# Reading a nanobody interface through its mutations

The target is a bacterial DUF1844 domain-containing protein, possibly just one domain of it.

Target sequence: MAGCHKGDCGLSFGGAFMEEEQEDNPNYQFMSLVYSLSQTAMMQLGKITNPLTGKMERNIVQAKATIDMMEMLKEKTKGNLTRTEEKMILTNLSNLYLNYSDEVNKEPAQPDKPGSEKQEEKK

Starting nanobody, numbered sequentially along the chain: QVKLEESGGGSVQTGGSLRLTCAASGRTSSLFVVGWFRQAPGKEREFVSGIILLSGITGYADSVKGRFTISRDNAKNTVDLQMNSLKPEDTAIYYCAAVTYFPPRVTPETMQYWGQGTQVTVSS

Here is the predicted structure of the unmutated complex.
Amino acid sequence: MAGCHKGDCGLSFGGAFMEEEQEDNPNYQFMSLVYSLSQTAMMQLGKITNPLTGKMERNIVQAKATIDMMEMLKEKTKGNLTRTEEKMILTNLSNLYLNYSDEVNKEPAQPDKPGSEKQEEKK
Amino acid sequence: QVKLEESGGGSVQTGGSLRLTCAASGRTSSLFVVGWFRQAPGKEREFVSGIILLSGITGYADSVKGRFTISRDNAKNTVDLQMNSLKPEDTAIYYCAAVTYFPPRVTPETMQYWGQGTQVTVSS
């Protein structure tokens, strides 16, 4: 009898899946924080609107700072995340790096300011 | 379960100032945006000002920009609206509101929690 006797097969499979579900119990405050940081970075990249004003704004320097904050969160939580939590932060960081690279590779705004050159690597 | 309580409303003459305070209690660590809305008699509730708590980013309706300033005090768990150069058209019930997630737009329809409102009356 491969697979099933009197319905015991279902209970055995159900038990195993229930334990995996119980071990993967994400903290919703952590999930909300990761979501909010991700949306903040996307707003600063100009990919979504500012919800307070409804306008698109772009600040690549601030976007990078927000992404760095998420990277720090990943590092500080290493080894302490559920499977769902880890998947979420890794997936969101990957998406943010793609969008960051996309925005950095766009044509720069037309800055005719000498100060821009001064911020490049000087002794 | 978050509770919002407004205070600081009252009557002032044109050109005067008032400071409204929104005190939040309960599970306030989950709040993402706190905003001020107002409703004049016979008109729809409208956005006045808001603050994204995580980043400190603020926003203002065009009609109050330069006159109103929103700020927060993390130690007191409050969000304040400083209202300067008040005009008769600022007369309304002012409401504090909050939401626990990143909304596509801060509107009365996207807010989850509301205070009871505080009356602001600006006389000529």

All structures and binding effects here come from computation, and none from measurement.

## CDR2 and the target's loop

What happens when G50S and I52V enter CDR2 together?

Prediction: The pair is predicted to be strongly deleterious. In the parent, binder I52 rests against target loop residues P51 and L52, while binder G50 grazes target L52. The variant has no reliable docked structure. Serine could crowd the loop or the shorter valine could leave a gap, but the two effects cannot be separated.

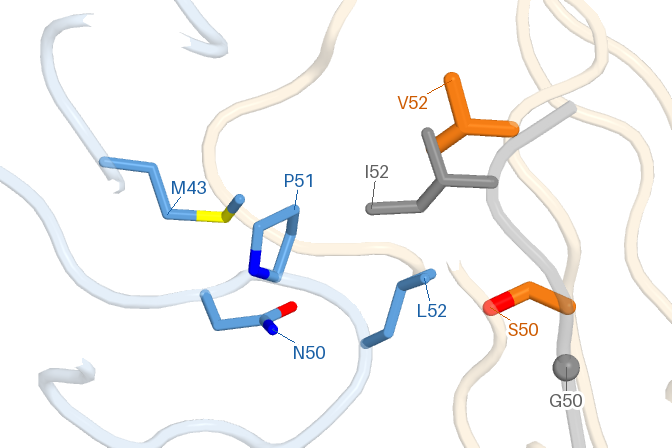
G50S and I52V near target M43, N50, P51 and L52, with old side chains gray, new ones orange and target residues blue. These views use one predicted model apiece and draw its polar contacts as dashes; the text counts only contacts that most of the models share.

What about I52M alone?

Prediction: This mutation is predicted to be beneficial. Methionine keeps the contacts with target P51 and L52 and also reaches M43 on the neighboring helix. Its long, flexible side chain plausibly covers more of this nonpolar patch. The variant becomes the parent.

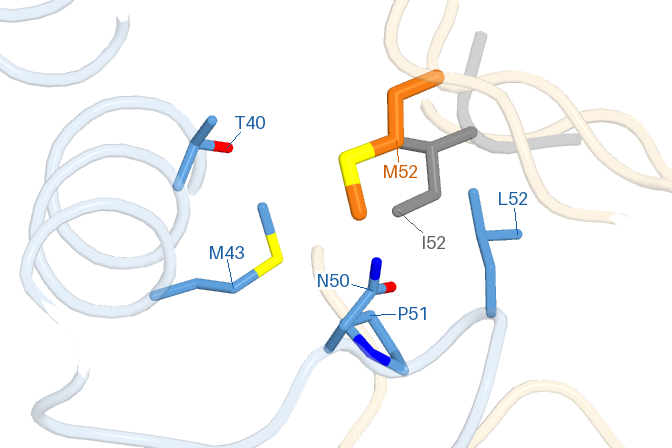
I52M beside target T40, M43, P51 and L52.

How do G50K and G59S fare in CDR2?

Prediction: Together they are predicted to be highly deleterious. Both glycines lightly brush target L52, and G59 also brushes T53. With side chains added, the nanobody finds no dependable placement. The loop may need the space that glycine leaves, though either mutation could be responsible.

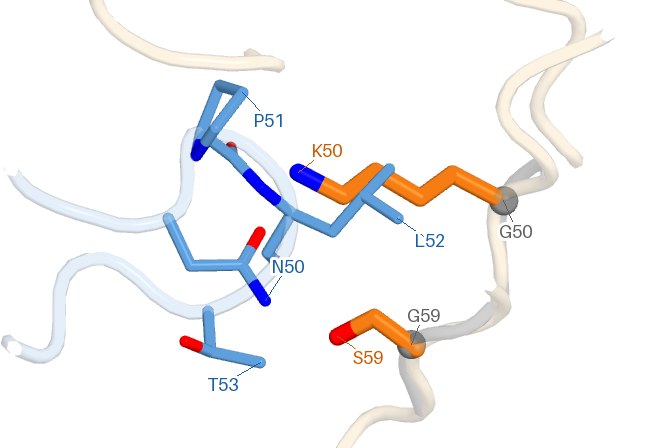
G50K and G59S overlaid on the parent's pose, near target N50, P51, L52 and T53.

## CDR3 and CDR2 around the loop

What does P104Y do in CDR3?

Prediction: A deleterious effect is predicted. Tyrosine, like proline, only skims target T49 and P51. Nearby, binder F102 loses its packing and backbone hydrogen bond with target S36. Proline restricts backbone motion, so it may help hold CDR3 in shape.

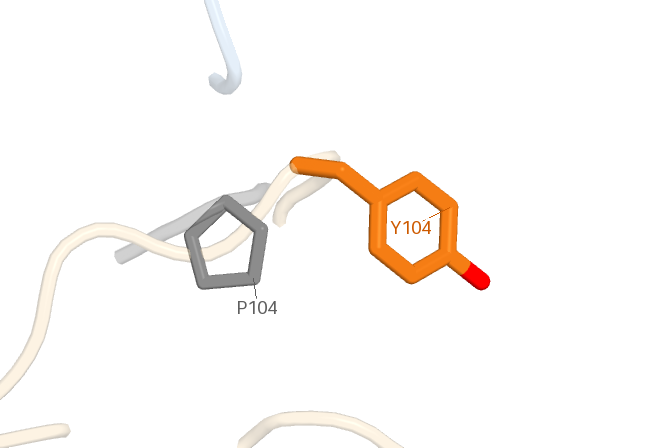
P104Y, with no target residue close enough to be drawn.

How does M52Y compare with the parent?

Prediction: It is predicted to be deleterious. Tyrosine retains methionine's contacts with target M43, P51 and L52 and adds a hydrogen bond to N50, so the contacts do not explain the decline. A rigid ring may fit less comfortably than an aliphatic chain.

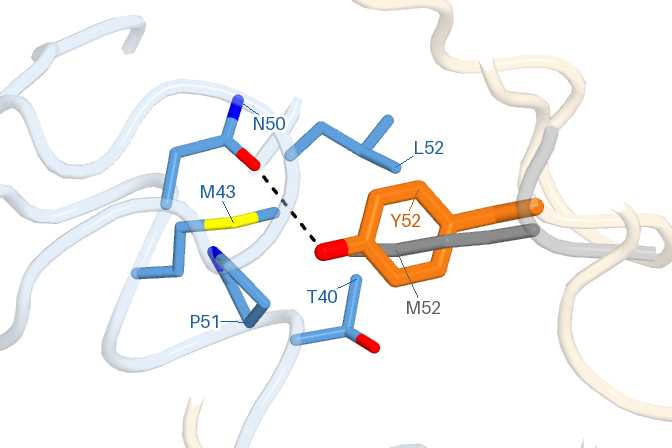
M52Y beside target M43, N50, P51 and L52.

And M52L combined with S55V, also in CDR2?

Prediction: The combination is predicted to be beneficial. Binder L52 keeps the contact with target L52 but gives up M43 and P51. Meanwhile, valine settles against target T40, which serine hardly reached. Covering that threonine's methyl group may outweigh the losses, but neither mutation is tested alone. Both carry forward.

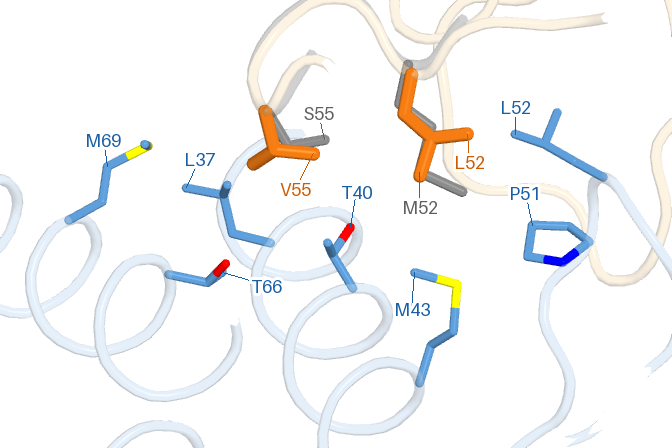
M52L and S55V with target T40, M43, P51 and L52.

What follows from G59L in CDR2 plus V106F in CDR3?

Prediction: This variant is predicted to be severely deleterious. In the parent, binder V106 lies against target P51 and L52 and forms a backbone-to-backbone hydrogen bond with P51, while G59 skirts L52 and T53. The variant yields no trustworthy complex, perhaps because two bulkier residues crowd the same loop.

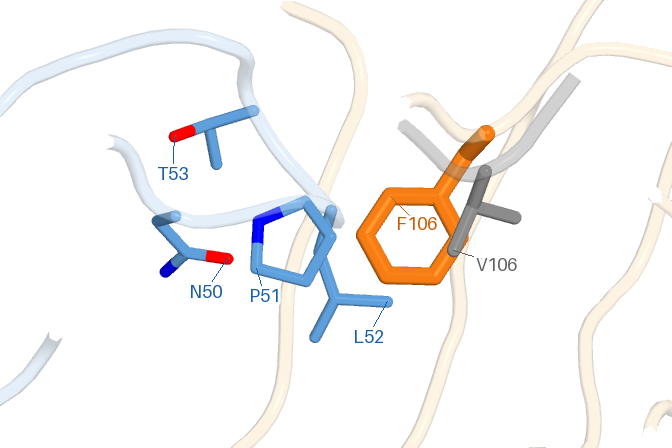
V106F overlaid on the parent's pose, near target N50, P51, L52 and T53.

What if V106F is paired with Y101F in CDR3 instead?

Prediction: The pair is predicted to be deleterious. Binder residue 101 stays in marginal contact with target S32 and S36. F106 preserves the backbone bond and the target L52 contact but no longer nestles against P51, suggesting a poorer fit than valine. Because this variant still docks, G59L probably contributed to the previous loss of a pose.

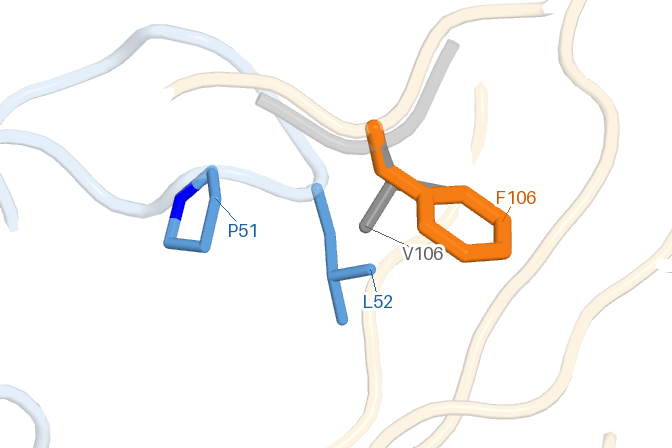
V106F next to target P51 and L52.

## CDR1 and CDR3 at the loop and helix

What is the effect of V33W in CDR1?

Prediction: The predicted effect is strongly deleterious. Binder V33 makes only glancing contact with target L52, and with tryptophan no convincing pose emerges. The large indole probably lacks room, so a light contact need not signal a cavity to fill.

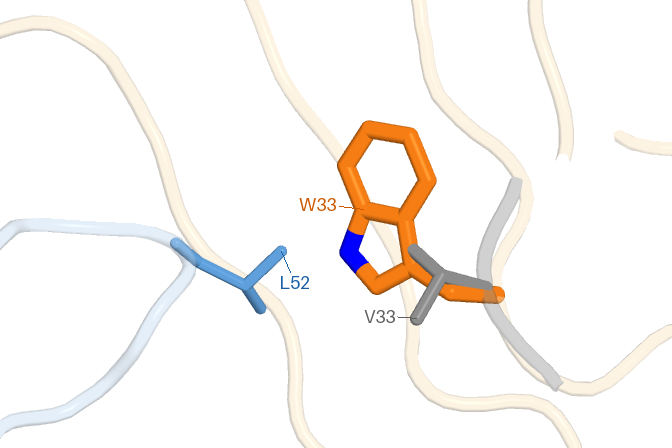
V33W overlaid on the parent's pose, near target L52.

How does F102Q play out in CDR3?

Prediction: It is predicted to be highly deleterious. Binder F102 spans target S36, Q39, T40 and M43 on the helix and I48 and P51 in the loop, and its backbone hydrogen-bonds to S36. Glutamine trades all this for a hydrogen bond to T40, and binder R105 stops leaning on P51. Binder L52 and L54 gain contacts with target P51 and S36, respectively, but these apparently cannot replace the ring's in this pose.

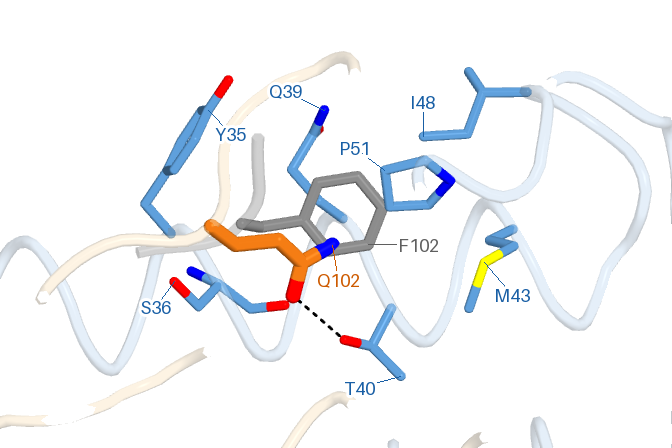
F102Q among target S36, Q39, T40, M43, I48 and P51.

And F102S at the same position?

Prediction: This mutation is predicted to be neutral. Serine loses the ring's contacts and forms a backbone hydrogen bond to target Y35 as the nanobody shifts. Binder R27, S29 and F32 gain contacts with target Y28, Q29 and Q39, respectively, while binder F47 leaves target L52 and R105 lets go of P51. The new arrangement seems to compensate, so this says little about serine in the original pose. The parent stays.

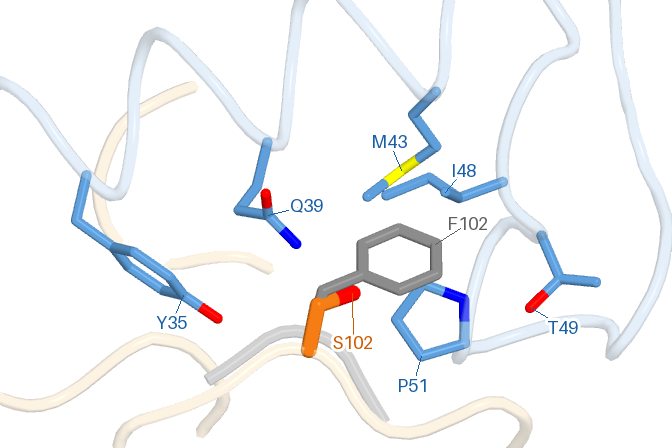
F102S with the old binder overlaid on the new pose, near target Y35, Q39, M43 and P51.

## The helical face and the loop's edge

What does L54V do in CDR2?

Prediction: Valine is predicted to be deleterious. Binder L54 touches target L37 and M69, whereas the shorter valine touches S36 and L37. Binder L52 picks up target M43, but F47 loses target L52 and F102 loses both interactions with S36. Reaching M69 may help keep the nanobody seated.

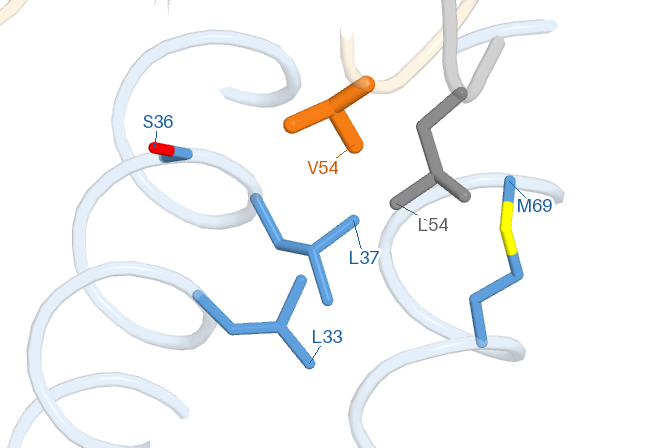
L54V near target L33, S36, L37 and M69.

How do P104R and V106L fare in CDR3?

Prediction: A strongly deleterious result is predicted. Arginine only grazes target P51, where proline also grazed T49. Leucine keeps the backbone bond and the target L52 contact but, like phenylalanine, loses the snug fit against P51. These modest changes do not fully explain so large a drop, and removing proline may also loosen CDR3.

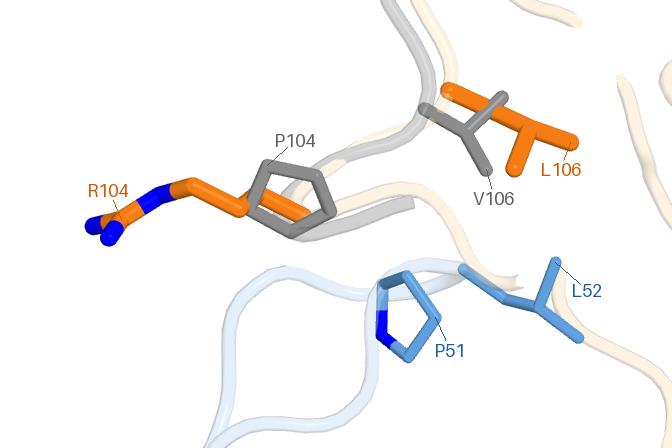
P104R and V106L near target P51 and L52.

What about S30N in CDR1 with I51L in CDR2?

Prediction: The two are predicted to be deleterious together. Asparagine keeps serine's contact with target Q29 and adds a hydrogen bond, while binder residue 51 remains at the fringe of target L52. The contacts offer no explanation, and neither mutation can be singled out.

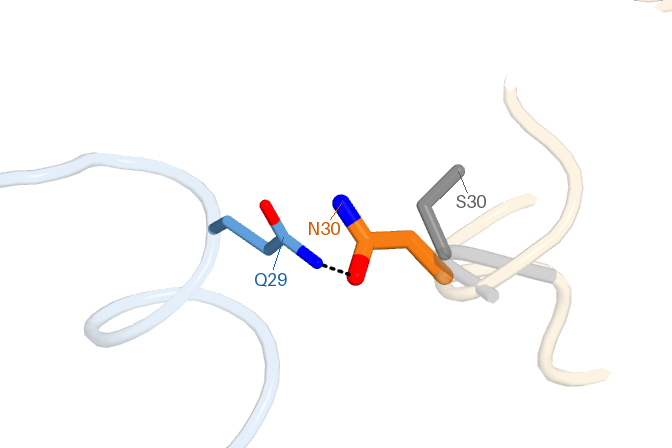
S30N beside target Q29.

What comes of L54I and I57V in CDR2?

Prediction: This pair is predicted to be beneficial. Binder I54 keeps target M69 and releases L37, which binder F32 now contacts. Residue 57 moves from the polar target Q44 to the nonpolar M43, plausibly a better partner for an aliphatic side chain. The gain belongs to the pair, and both mutations join the parent.

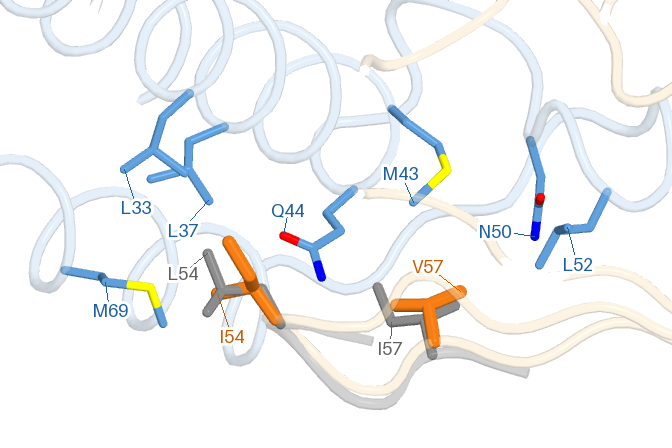
L54I and I57V with target L37, M43, Q44 and M69.

What does G50V do on its own?

Prediction: It is predicted to be severely deleterious. Glycine sits just within reach of target L52, and valine leaves the nanobody without a credible pose. Here the mutation is isolated, supporting the idea that limited space or backbone strain also hurt the serine and lysine variants.

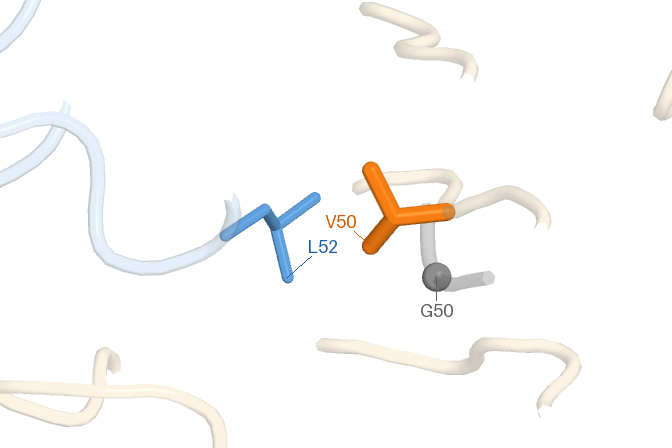
G50V near target L52.

How do S29A in CDR1 and F102Y in CDR3 combine?

Prediction: Their joint effect is predicted to be deleterious. Alanine loses both of serine's hydrogen bonds to target Q29. Tyrosine keeps target S36, Q39, T40 and P51 and adds Y35, but loses M43, I48 and the backbone bond to S36. Binder V55 gains target M69, while binder S30, F32 and I54 lose target Q29, L37 and M69, respectively. Either removing one hydroxyl or adding the other could be the cause.

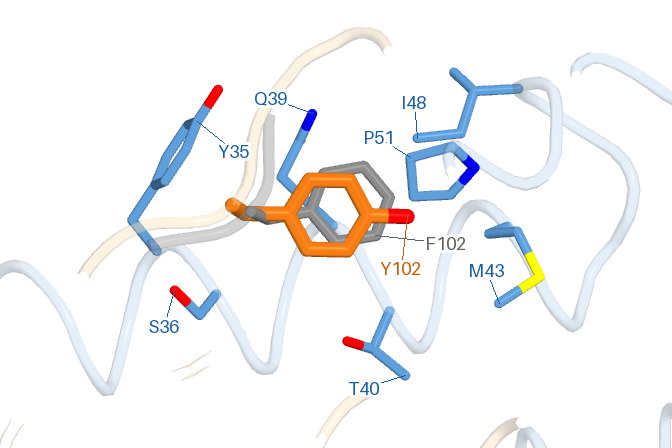
F102Y among target Y35, S36, Q39, T40, M43, I48 and P51.

## What this target wants

The best design carries I52L, L54I, S55V and I57V. It is predicted to be a large improvement on the start, with a confidently modelled interface.

Final sequence: QVKLEESGGGSVQTGGSLRLTCAASGRTSSLFVVGWFRQAPGKEREFVSGILLIVGVTGYADSVKGRFTISRDNAKNTVDLQMNSLKPEDTAIYYCAAVTYFPPRVTPETMQYWGQGTQVTVSS

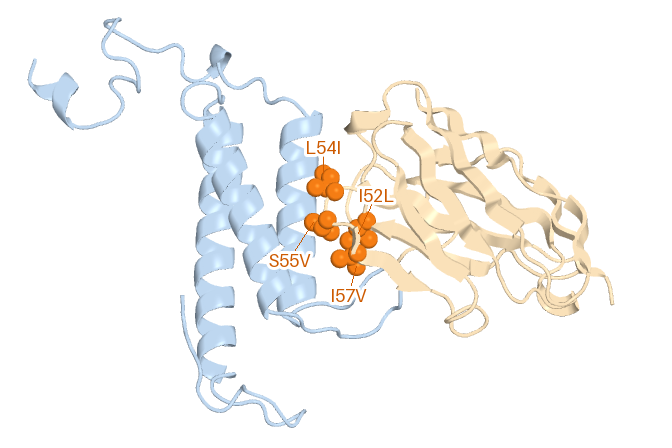
The whole final complex, with the target pale blue, the binder pale orange and side chains that differ from the start as orange spheres.

The predictions favor a close, mostly nonpolar fit around target P51 and L52. Binder F47, L52 and V106 surround target L52, while V106 and R105 hydrogen-bond to the loop's backbone. Valine appears to suit position 106 better than leucine or phenylalanine, although those come only in pairs.

On the helices, the predictions favor aliphatic CDR2 side chains: binder I54 against target M69, V55 against T40 and V57 against M43. Phenylalanine at binder 102 bridges helix and loop, and serine matches it only in a shifted pose. In CDR1, binder F32 covers target S36 and L37, and S29 supplies hydrogen bonds to target Q29.

The predictions argue for keeping binder G50 and P104, and probably G59. They argue against tryptophan at 33, tyrosine at 52, valine at 54 and glutamine at 102, and against assuming that an extra hydrogen bond will improve the fit.